# Designing a minibinder for endoribonuclease YbeY

This site on endoribonuclease YbeY from Chloroflexota mixes hydrophobic side chains with acids, histidines and exposed backbone. The chemical problem is to cover the greasy parts while finding partners for polar groups that give up their water. All effects on binding described here, and all structures, are computed rather than measured.

Target sequence: MSYEIFIHADPRYHHKIHDLEMIADTALHYLHAQPGDLTLVLADNETIQQLNNEFAGVNQPTDVLSFPNGDTDVETDRTYYGDIVLSIPFAEEQAREAGHSLKDELTLLILHGILHLLGFEHSDNRERQEMWSLQDEILAHLGSKITSPR

Starting binder: MEEEEGRKRGLASAFLQFLREKRKYPDKSDEEIIKIAKEYLKKKGIDVVLSDDEMEKLYKMIANISVVAPQ

This is the structural model for those sequences.
């Protein structure tokens, strides 16, 4: 049943990872996702910049990157959804600029990442509105008062 | 645009697969785990070939990331 949320983190950020497993698990349950697993990677700006450069050709840090997988383990019948890489220092600055907590910001970024791993897109207006609506619903379910950025 | 589909995925693929394999083999050296990760990726059609510079970057990225035990 259920989901397994693996966490890898720069040791500088170990104290900032409270509830991230629960947030991801709650989101997957709310979305009725098939049983499966994902990894959250809590990195710095240098690491995420290197990944962003290789995958998108953008040599800049960013807040979150999603790397979909979708492989199914033939022995367990579980799906590996993929990896979500977050930059903690980037998220800290975004939270400060938006006027909300780091936890609220990480929640938003994890929800965004999960929706991408599940195949939601935001390439046109309708897809963006659908994705934002789902994020807002899950945020409310988690007890958060913030809404998705527009 | 991805121009190397099925040829190589470079540093990002190696890094992400390394993290997955490290969980399975916490007692193996980073070099051994990188080899396992590359073999897995090759089976999936991704032939990772890293230059000396890319290998250096990979080791730096790996050194900054550790497995967090479940709560």
């Amino acid at each position: 049943m259920s989901y397994e949320i693996f966490i890898h983190a720069d040791p500088r950020y170990h104290h900032k990872i409270h509830d991230l497993e629960m947030i991801a698990d709650t989101a997957l349950h709310y979305l009725h996702a098939q049983p499966g697993d994902l990894t959250l990677v809590l990195a710095d700006n240098e690491t995420i910049q290197q990944l962003n450069n290789e995958f998108a050709g953008v040599n800049q840090p960013t807040d979150v990157l999603s790397f979909p997988n979708g492989d199914t383990d033939v022995e367990t019948d579980r799906t590996y959804y993929g990896d979500i890489v977050l930059s903690i220092p980037f998220a800290e600055e975004q939270a400060r600029e938006a006027g909300h907590s780091l936890k609220d910001e990480l929640t938003l970024l994890i929800l965004h990442g999960i929706l991408h791993l599940l195949g939601f897109e935001h390439s046109d207006n309708r897809e963006r509105q659908e994705m934002w609506s789902l994020q807002d619903e899950i945020l409310a379910h988690l007890g958060s008062k913030i809404t998705s950025p527009r | 645009m991805e121009e190397e589909e099925g040829r190589k995925r470079g540093l990002a693929s190696a890094f992400l697969q390394f993290l997955r394999e490290k969980r399975k083999y916490p007692d193996k050296s980073d070099e051994e785990i990188i080899k396992i990760a590359k073999e897995y990726l090759k089976k999936k059609g991704i032939d990772v070939v890293l230059s000396d510079d890319e290998m250096e970057k990979l080791y730096k990225m790996i050194a900054n990331i550790s497995v967090v035990a479940p709560q």

Each design mutates the current lead, meaning the best binder so far, which at first is the starting sequence.

## The first helix and the tail region

Q: What happens when the binder's first helix takes two mutations, leucine 11 to phenylalanine and arginine 20 to alanine?

A: The pair is predicted to impair binding severely and is dropped. In the current lead, Leu11 rests against target Gln50 and makes a backbone hydrogen bond to target Glu54, while Arg20 lies against target Tyr80. The variant cannot be placed reliably, and neither mutation can be blamed alone.

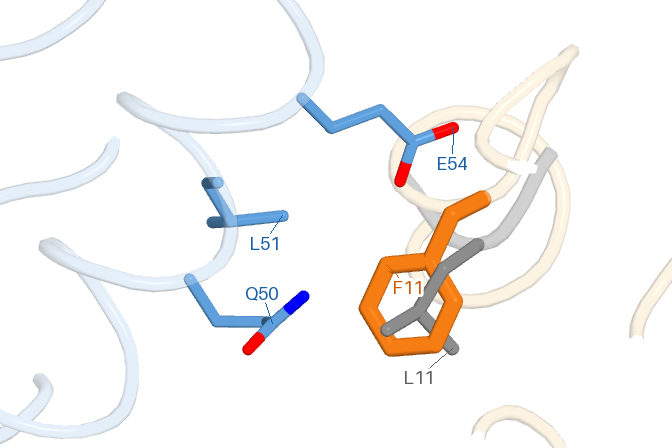
Leucine 11 to phenylalanine is overlaid on the earlier pose, with the old side chain gray, the new one orange, and target Gln50, Leu51 and Glu54 blue. The close-ups each come from a single predicted structure, whose polar contacts are dashed; the description keeps to bonds found in a majority of the models.

Q: How does asparagine 64 to aspartate, at the end of the third helix, fare?

A: It underperforms badly in silico. Asn64 only grazes the target. Aspartate gains a backbone hydrogen bond with target Asp10 but brings negative charge close to both Asp10 and Asp44, and repulsion probably outweighs the gain. Binder Arg23 also loses its hydrogen bonds.

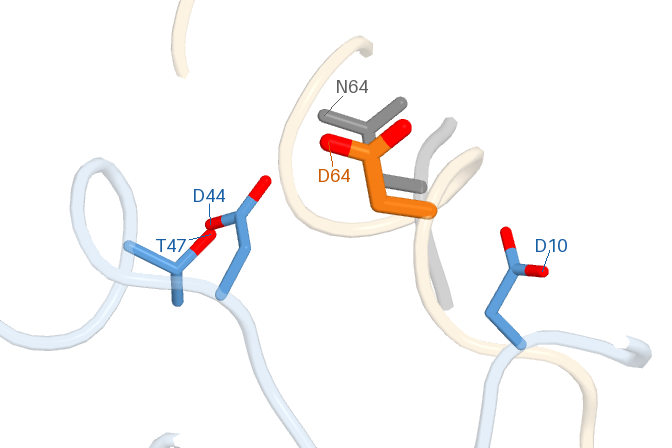
Asparagine 64 to aspartate is shown with target Asp10, Asp44 and Thr47.

Q: What does arginine 23 to leucine do in the first helix?

A: This is predicted to impair binding greatly. Arg23 touches target Phe6 and hydrogen-bonds to His8 and Thr39. Leucine's side chain cannot make such bonds, and it settles against target His8, Ala9 and Asp10 in a different pose, suggesting that arginine helps orient the binder.

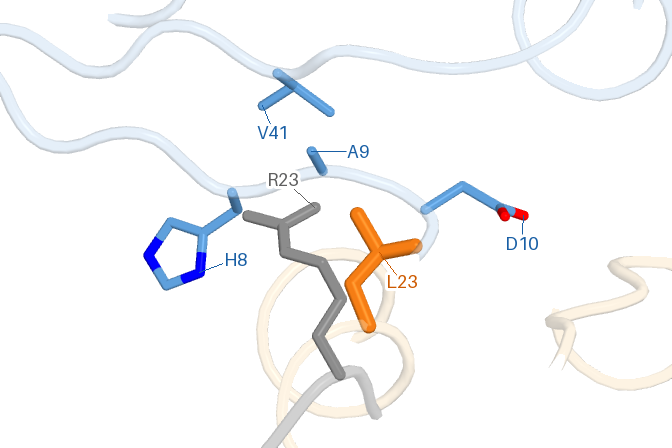
Arginine 23 to leucine appears with target His8, Ala9, Asp10 and Val41, with the old binder overlaid on the new pose.

Q: And arginine 20 to tyrosine, one turn earlier?

A: In silico, the design underperforms by a wide margin. Tyrosine keeps the contact with target Tyr80, though binder Arg23 loses its hydrogen bond to target His8. Packing alone seems insufficient here, perhaps because arginine's positive charge suits the acidic surroundings.

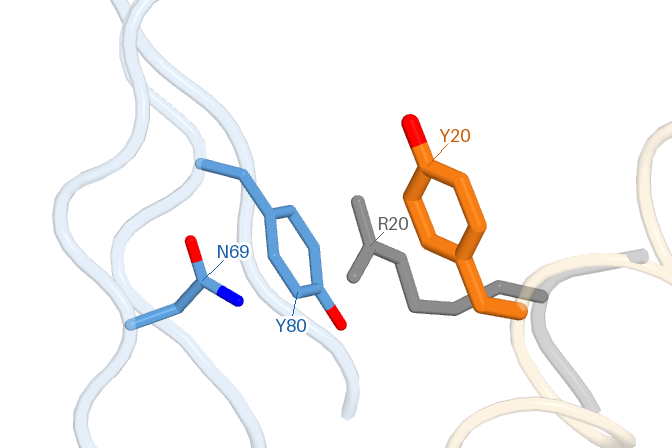
Arginine 20 to tyrosine is shown beside target Asn69 and Tyr80.

Q: What follows from serine 66 to asparagine in the binder's tail loop?

A: The mutation is predicted to impair binding sharply. Ser66 pairs backbone to backbone with target Ala9 and makes further hydrogen bonds to that backbone and to target His14. Asparagine loses all of these and merely brushes the surface. Binder Arg23 loses its hydrogen bonds too.

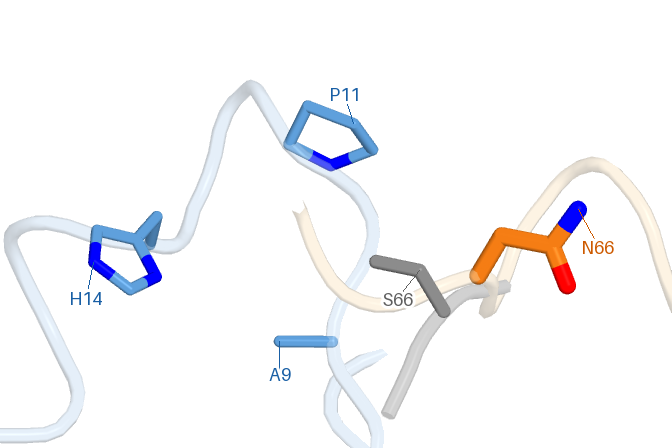
Serine 66 to asparagine is shown with target Ala9, Pro11 and His14.

Q: Further along the tail, what about valine 68 to glutamine?

A: It underperforms in silico. Glutamine preserves the backbone pairing with target Ile7 and adds a hydrogen bond to His14, but gives up valine's contact with Ile17. That hydrophobic contact may be worth more than the new polar one.

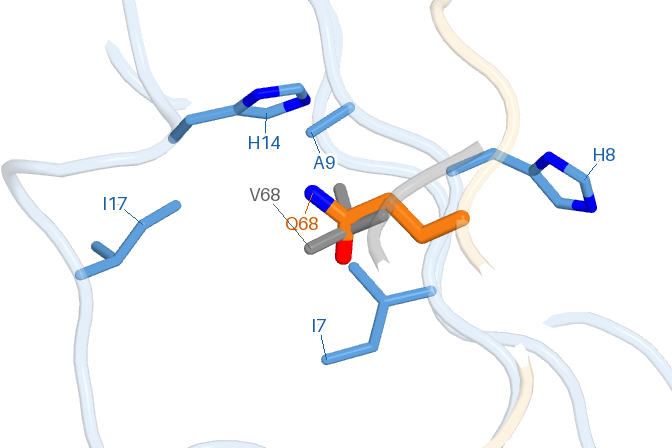
Valine 68 to glutamine appears among target Ile7, His8, Ala9, His14 and Ile17.

## Facing the target's helix

Q: How do alanine 12 to arginine and serine 13 to asparagine work together in the first helix?

A: They underperform heavily in silico. Ala12 fits against target Glu54 and Phe55, whereas arginine keeps only Phe55. Position 13 loses its faint touch on the same ring. Crowding at position 12 is plausible, but the two effects cannot be separated.

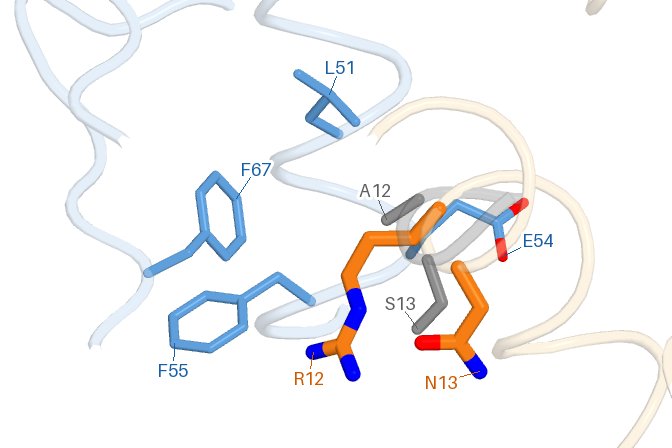
Alanine 12 to arginine and serine 13 to asparagine are shown with target Leu51, Glu54, Phe55 and Phe67.

Q: What about alanine 12 to lysine with leucine 16 to arginine?

A: This combination is predicted to impair binding severely, and no dependable pose emerges. Leu16 normally lies against target Phe67 and Asp83. Two long, charged side chains may fit poorly where smaller nonpolar ones meet aromatic rings, although either could be responsible.

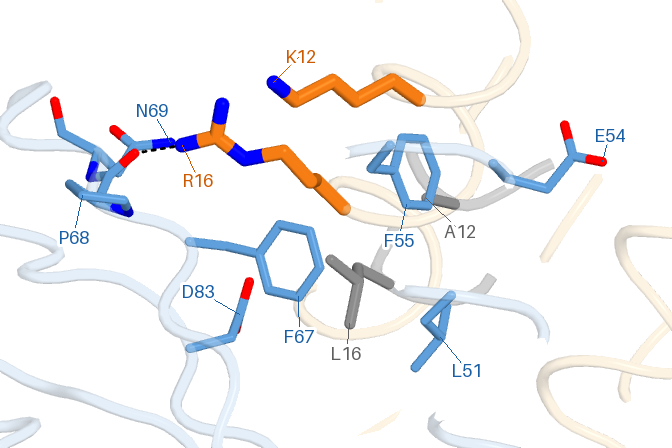
Alanine 12 to lysine and leucine 16 to arginine appear with target residues including Glu54, Phe55, Phe67 and Asp83.

Q: In the third helix, what does methionine 61 to isoleucine do?

A: The design greatly underperforms in silico, so the starting binder remains the current lead. Met61 contacts target Gln50 and Leu51, while isoleucine contacts Thr47 and Gln50. The shorter, branched side chain apparently cannot reach Leu51.

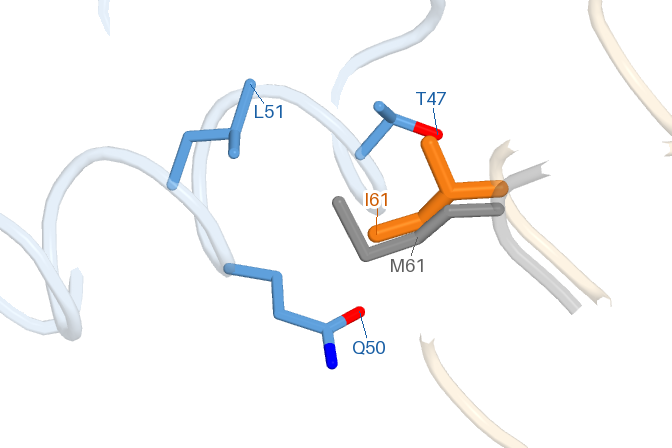
Methionine 61 to isoleucine is shown against target Thr47, Gln50 and Leu51.

## Along the target's strands

Q: What is the effect of serine 66 to glutamate in the tail?

A: It is predicted to improve binding, and this design becomes the current lead. Glutamate gives up serine's additional hydrogen bonds but, unlike asparagine, keeps the backbone pairing with target Ala9. It also leans on target Pro11, while binder Lys57 gains contact with target Gln50. The backbone pairing therefore seems more important than serine's hydroxyl.

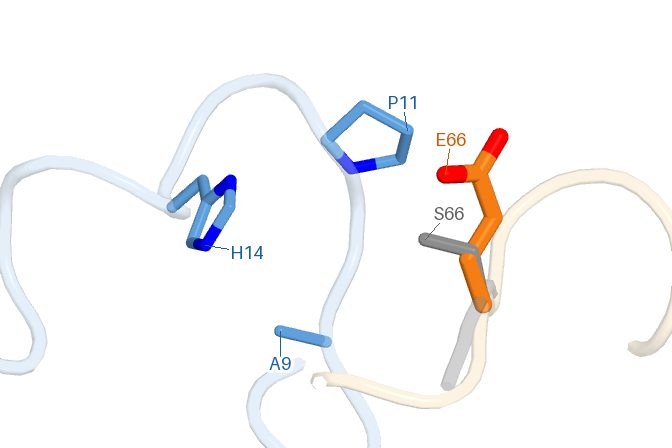
Serine 66 to glutamate is shown with target Ala9, Pro11 and His14.

Q: How does arginine 20 to glutamate fare in the first helix?

A: It underperforms drastically in silico. Where Arg20 lies against target Tyr80 in the current lead, the variant has no reliable placement. Repulsion from nearby target Asp71 and Asp83 is a reasonable guess, since every replacement that removes this positive charge fares poorly.

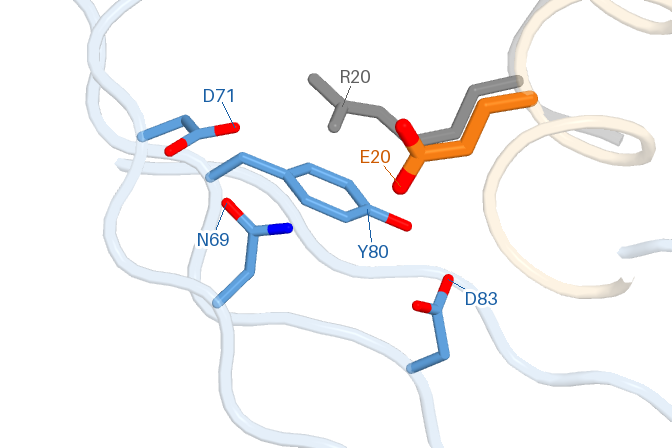
Arginine 20 to glutamate is overlaid on the earlier pose beside target Asn69, Asp71, Tyr80 and Asp83.

## Across the target's helix and sheet

Q: What happens with methionine 61 to leucine?

A: Leucine is predicted to impair binding. In the current lead, Met61 spans target Thr47, Gln50 and Leu51. Like isoleucine, leucine misses Leu51, and binder Phe15 loses target Thr47. Methionine's reach and flexibility again appear useful.

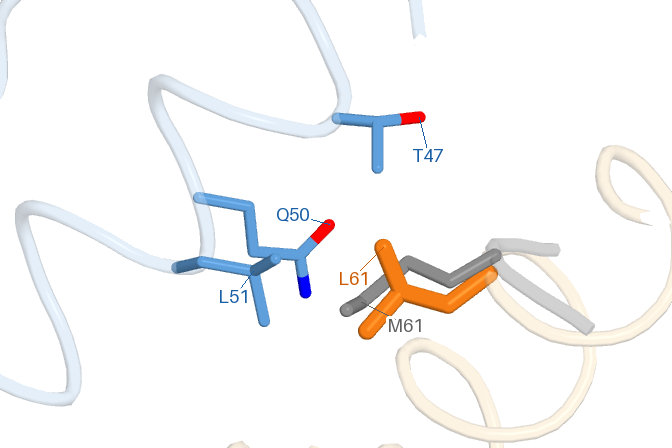
Methionine 61 to leucine is shown against target Thr47, Gln50 and Leu51.

Q: What comes of lysine 8 to glycine with leucine 19 to phenylalanine, both in the first helix?

A: The pair underperforms in silico. Position 8 still only skims the target, and Phe19 keeps leucine's contacts with target His8 and Val41. Binder Ile65 gains target Val41 but loses Asp10 and Ala43. Glycine may loosen the helix, or the ring may nudge the tail, but the contacts do not settle this.

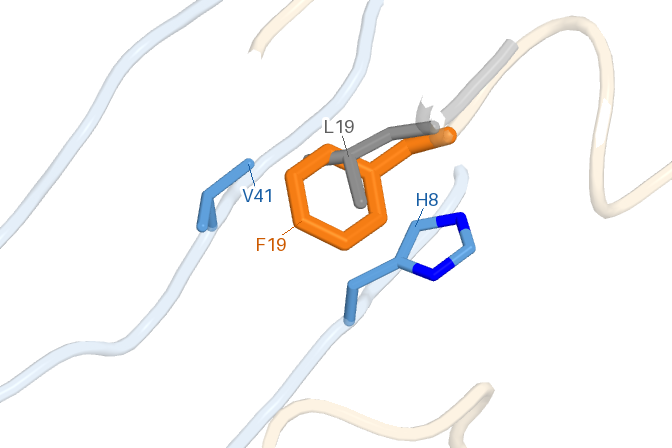
Leucine 19 to phenylalanine is shown with target His8 and Val41.

Q: How about alanine 12 to serine in the first helix, with valine 67 to tyrosine in the tail?

A: This design outperforms the current lead in silico, and both mutations carry forward. Serine stays small and replaces alanine's packing against target Glu54 with backbone and side-chain hydrogen bonds. Tyrosine keeps valine's contact with target His8 and extends to Phe6. A close approach between the binder's own Glu54 and target Glu54, both negative, also disappears. Either mutation, or both, could account for the gain.

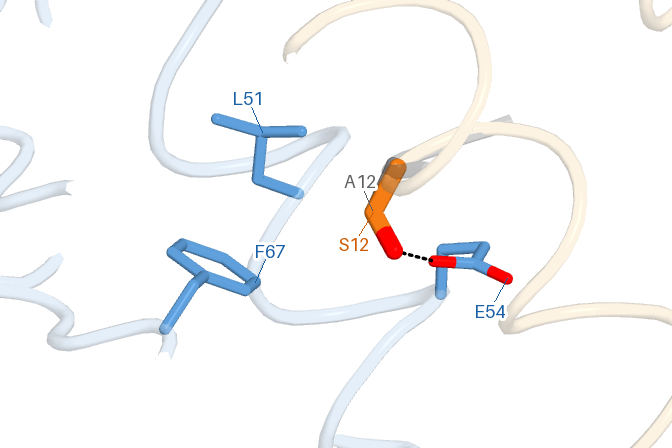
Alanine 12 to serine appears with target Leu51, Glu54 and Phe67.

Q: What if isoleucine 33 to threonine, in the second helix, accompanies methionine 61 to leucine?

A: Together they are predicted to impair binding greatly. Position 33 has no lasting target contact in either form, while Leu61 again misses target Leu51. Binder Arg23 lets go of target His8, and binder Lys57 of target Gln50. The contacts leave threonine's role unexplained.

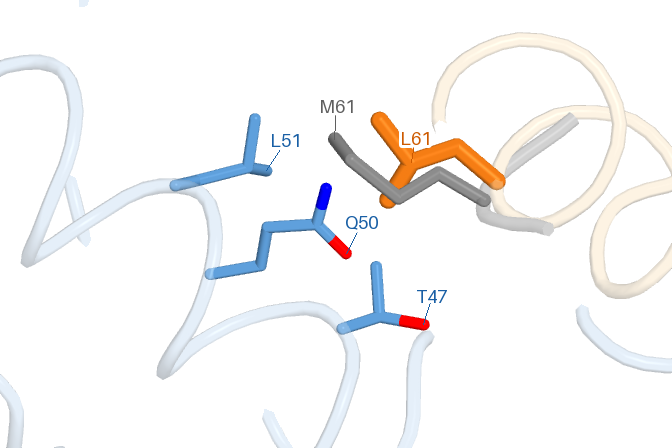
Methionine 61 to leucine appears beside target Thr47, Gln50 and Leu51.

Q: And glutamate 56 to alanine with methionine 61 to leucine, both in the third helix?

A: The result strongly underperforms in silico and is not kept. Neither residue at position 56 holds a steady target contact. Leu61 lacks the contact with target Leu51, binder Arg9 loses its backbone hydrogen bond to target Glu54, and binder Arg23 loses target His8. Alanine's share of the decline is unclear.

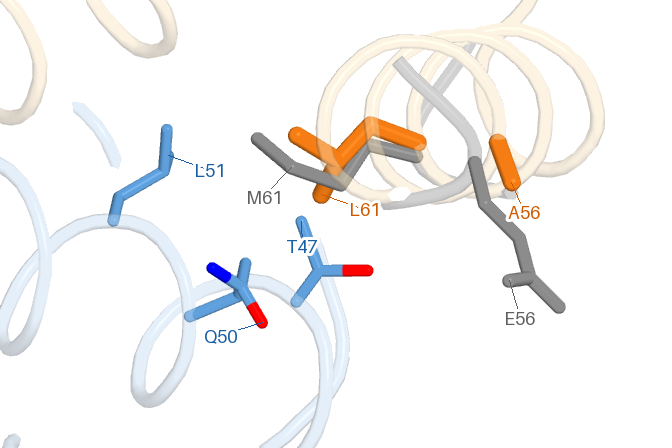
Methionine 61 to leucine and glutamate 56 to alanine are shown with target Thr47, Gln50 and Leu51.

## The whole interface

The best design carries alanine 12 to serine, serine 66 to glutamate and valine 67 to tyrosine. It far outperforms the starting binder in silico, and its interface is predicted with confidence.

Final binder: MEEEEGRKRGLSSAFLQFLREKRKYPDKSDEEIIKIAKEYLKKKGIDVVLSDDEMEKLYKMIANIEYVAPQ

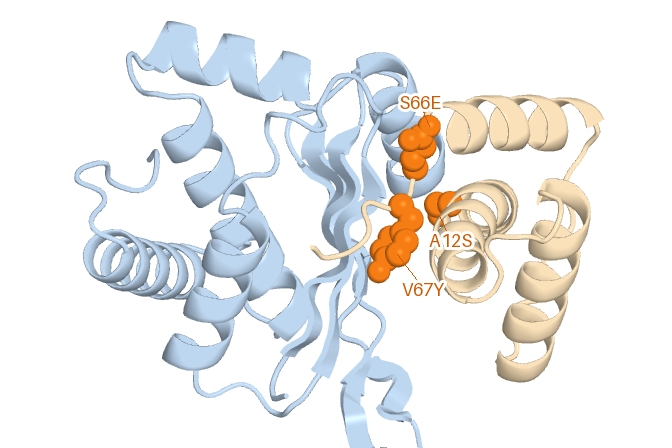
The final complex shows the target in pale blue and the binder in pale orange, with side chains that differ from the start as orange spheres.

In the binder's first helix, the predictions favor a small residue at position 12 that can hydrogen-bond to target Glu54, followed by hydrophobic Phe15, Leu16 and Leu19 over target Leu51, Phe67 and Val41. They favor arginine at both 20 and 23, the first against target Tyr80 and the second bonding to target His8 and Thr39. In the third helix, flexible Met61 reaches target Leu51.

In the tail, they favor backbone pairing from Glu66 and Val68 to target Ala9 and Ile7, supported by nonpolar Ile65 and Val68 side chains and possibly an aromatic ring at 67. They argue against acids at binder positions 20 and 64, branched replacements at 61, and mutations that break the tail's backbone pairing. Long cationic residues at 12 and 16 also look unfavorable, though that evidence comes only from paired mutations.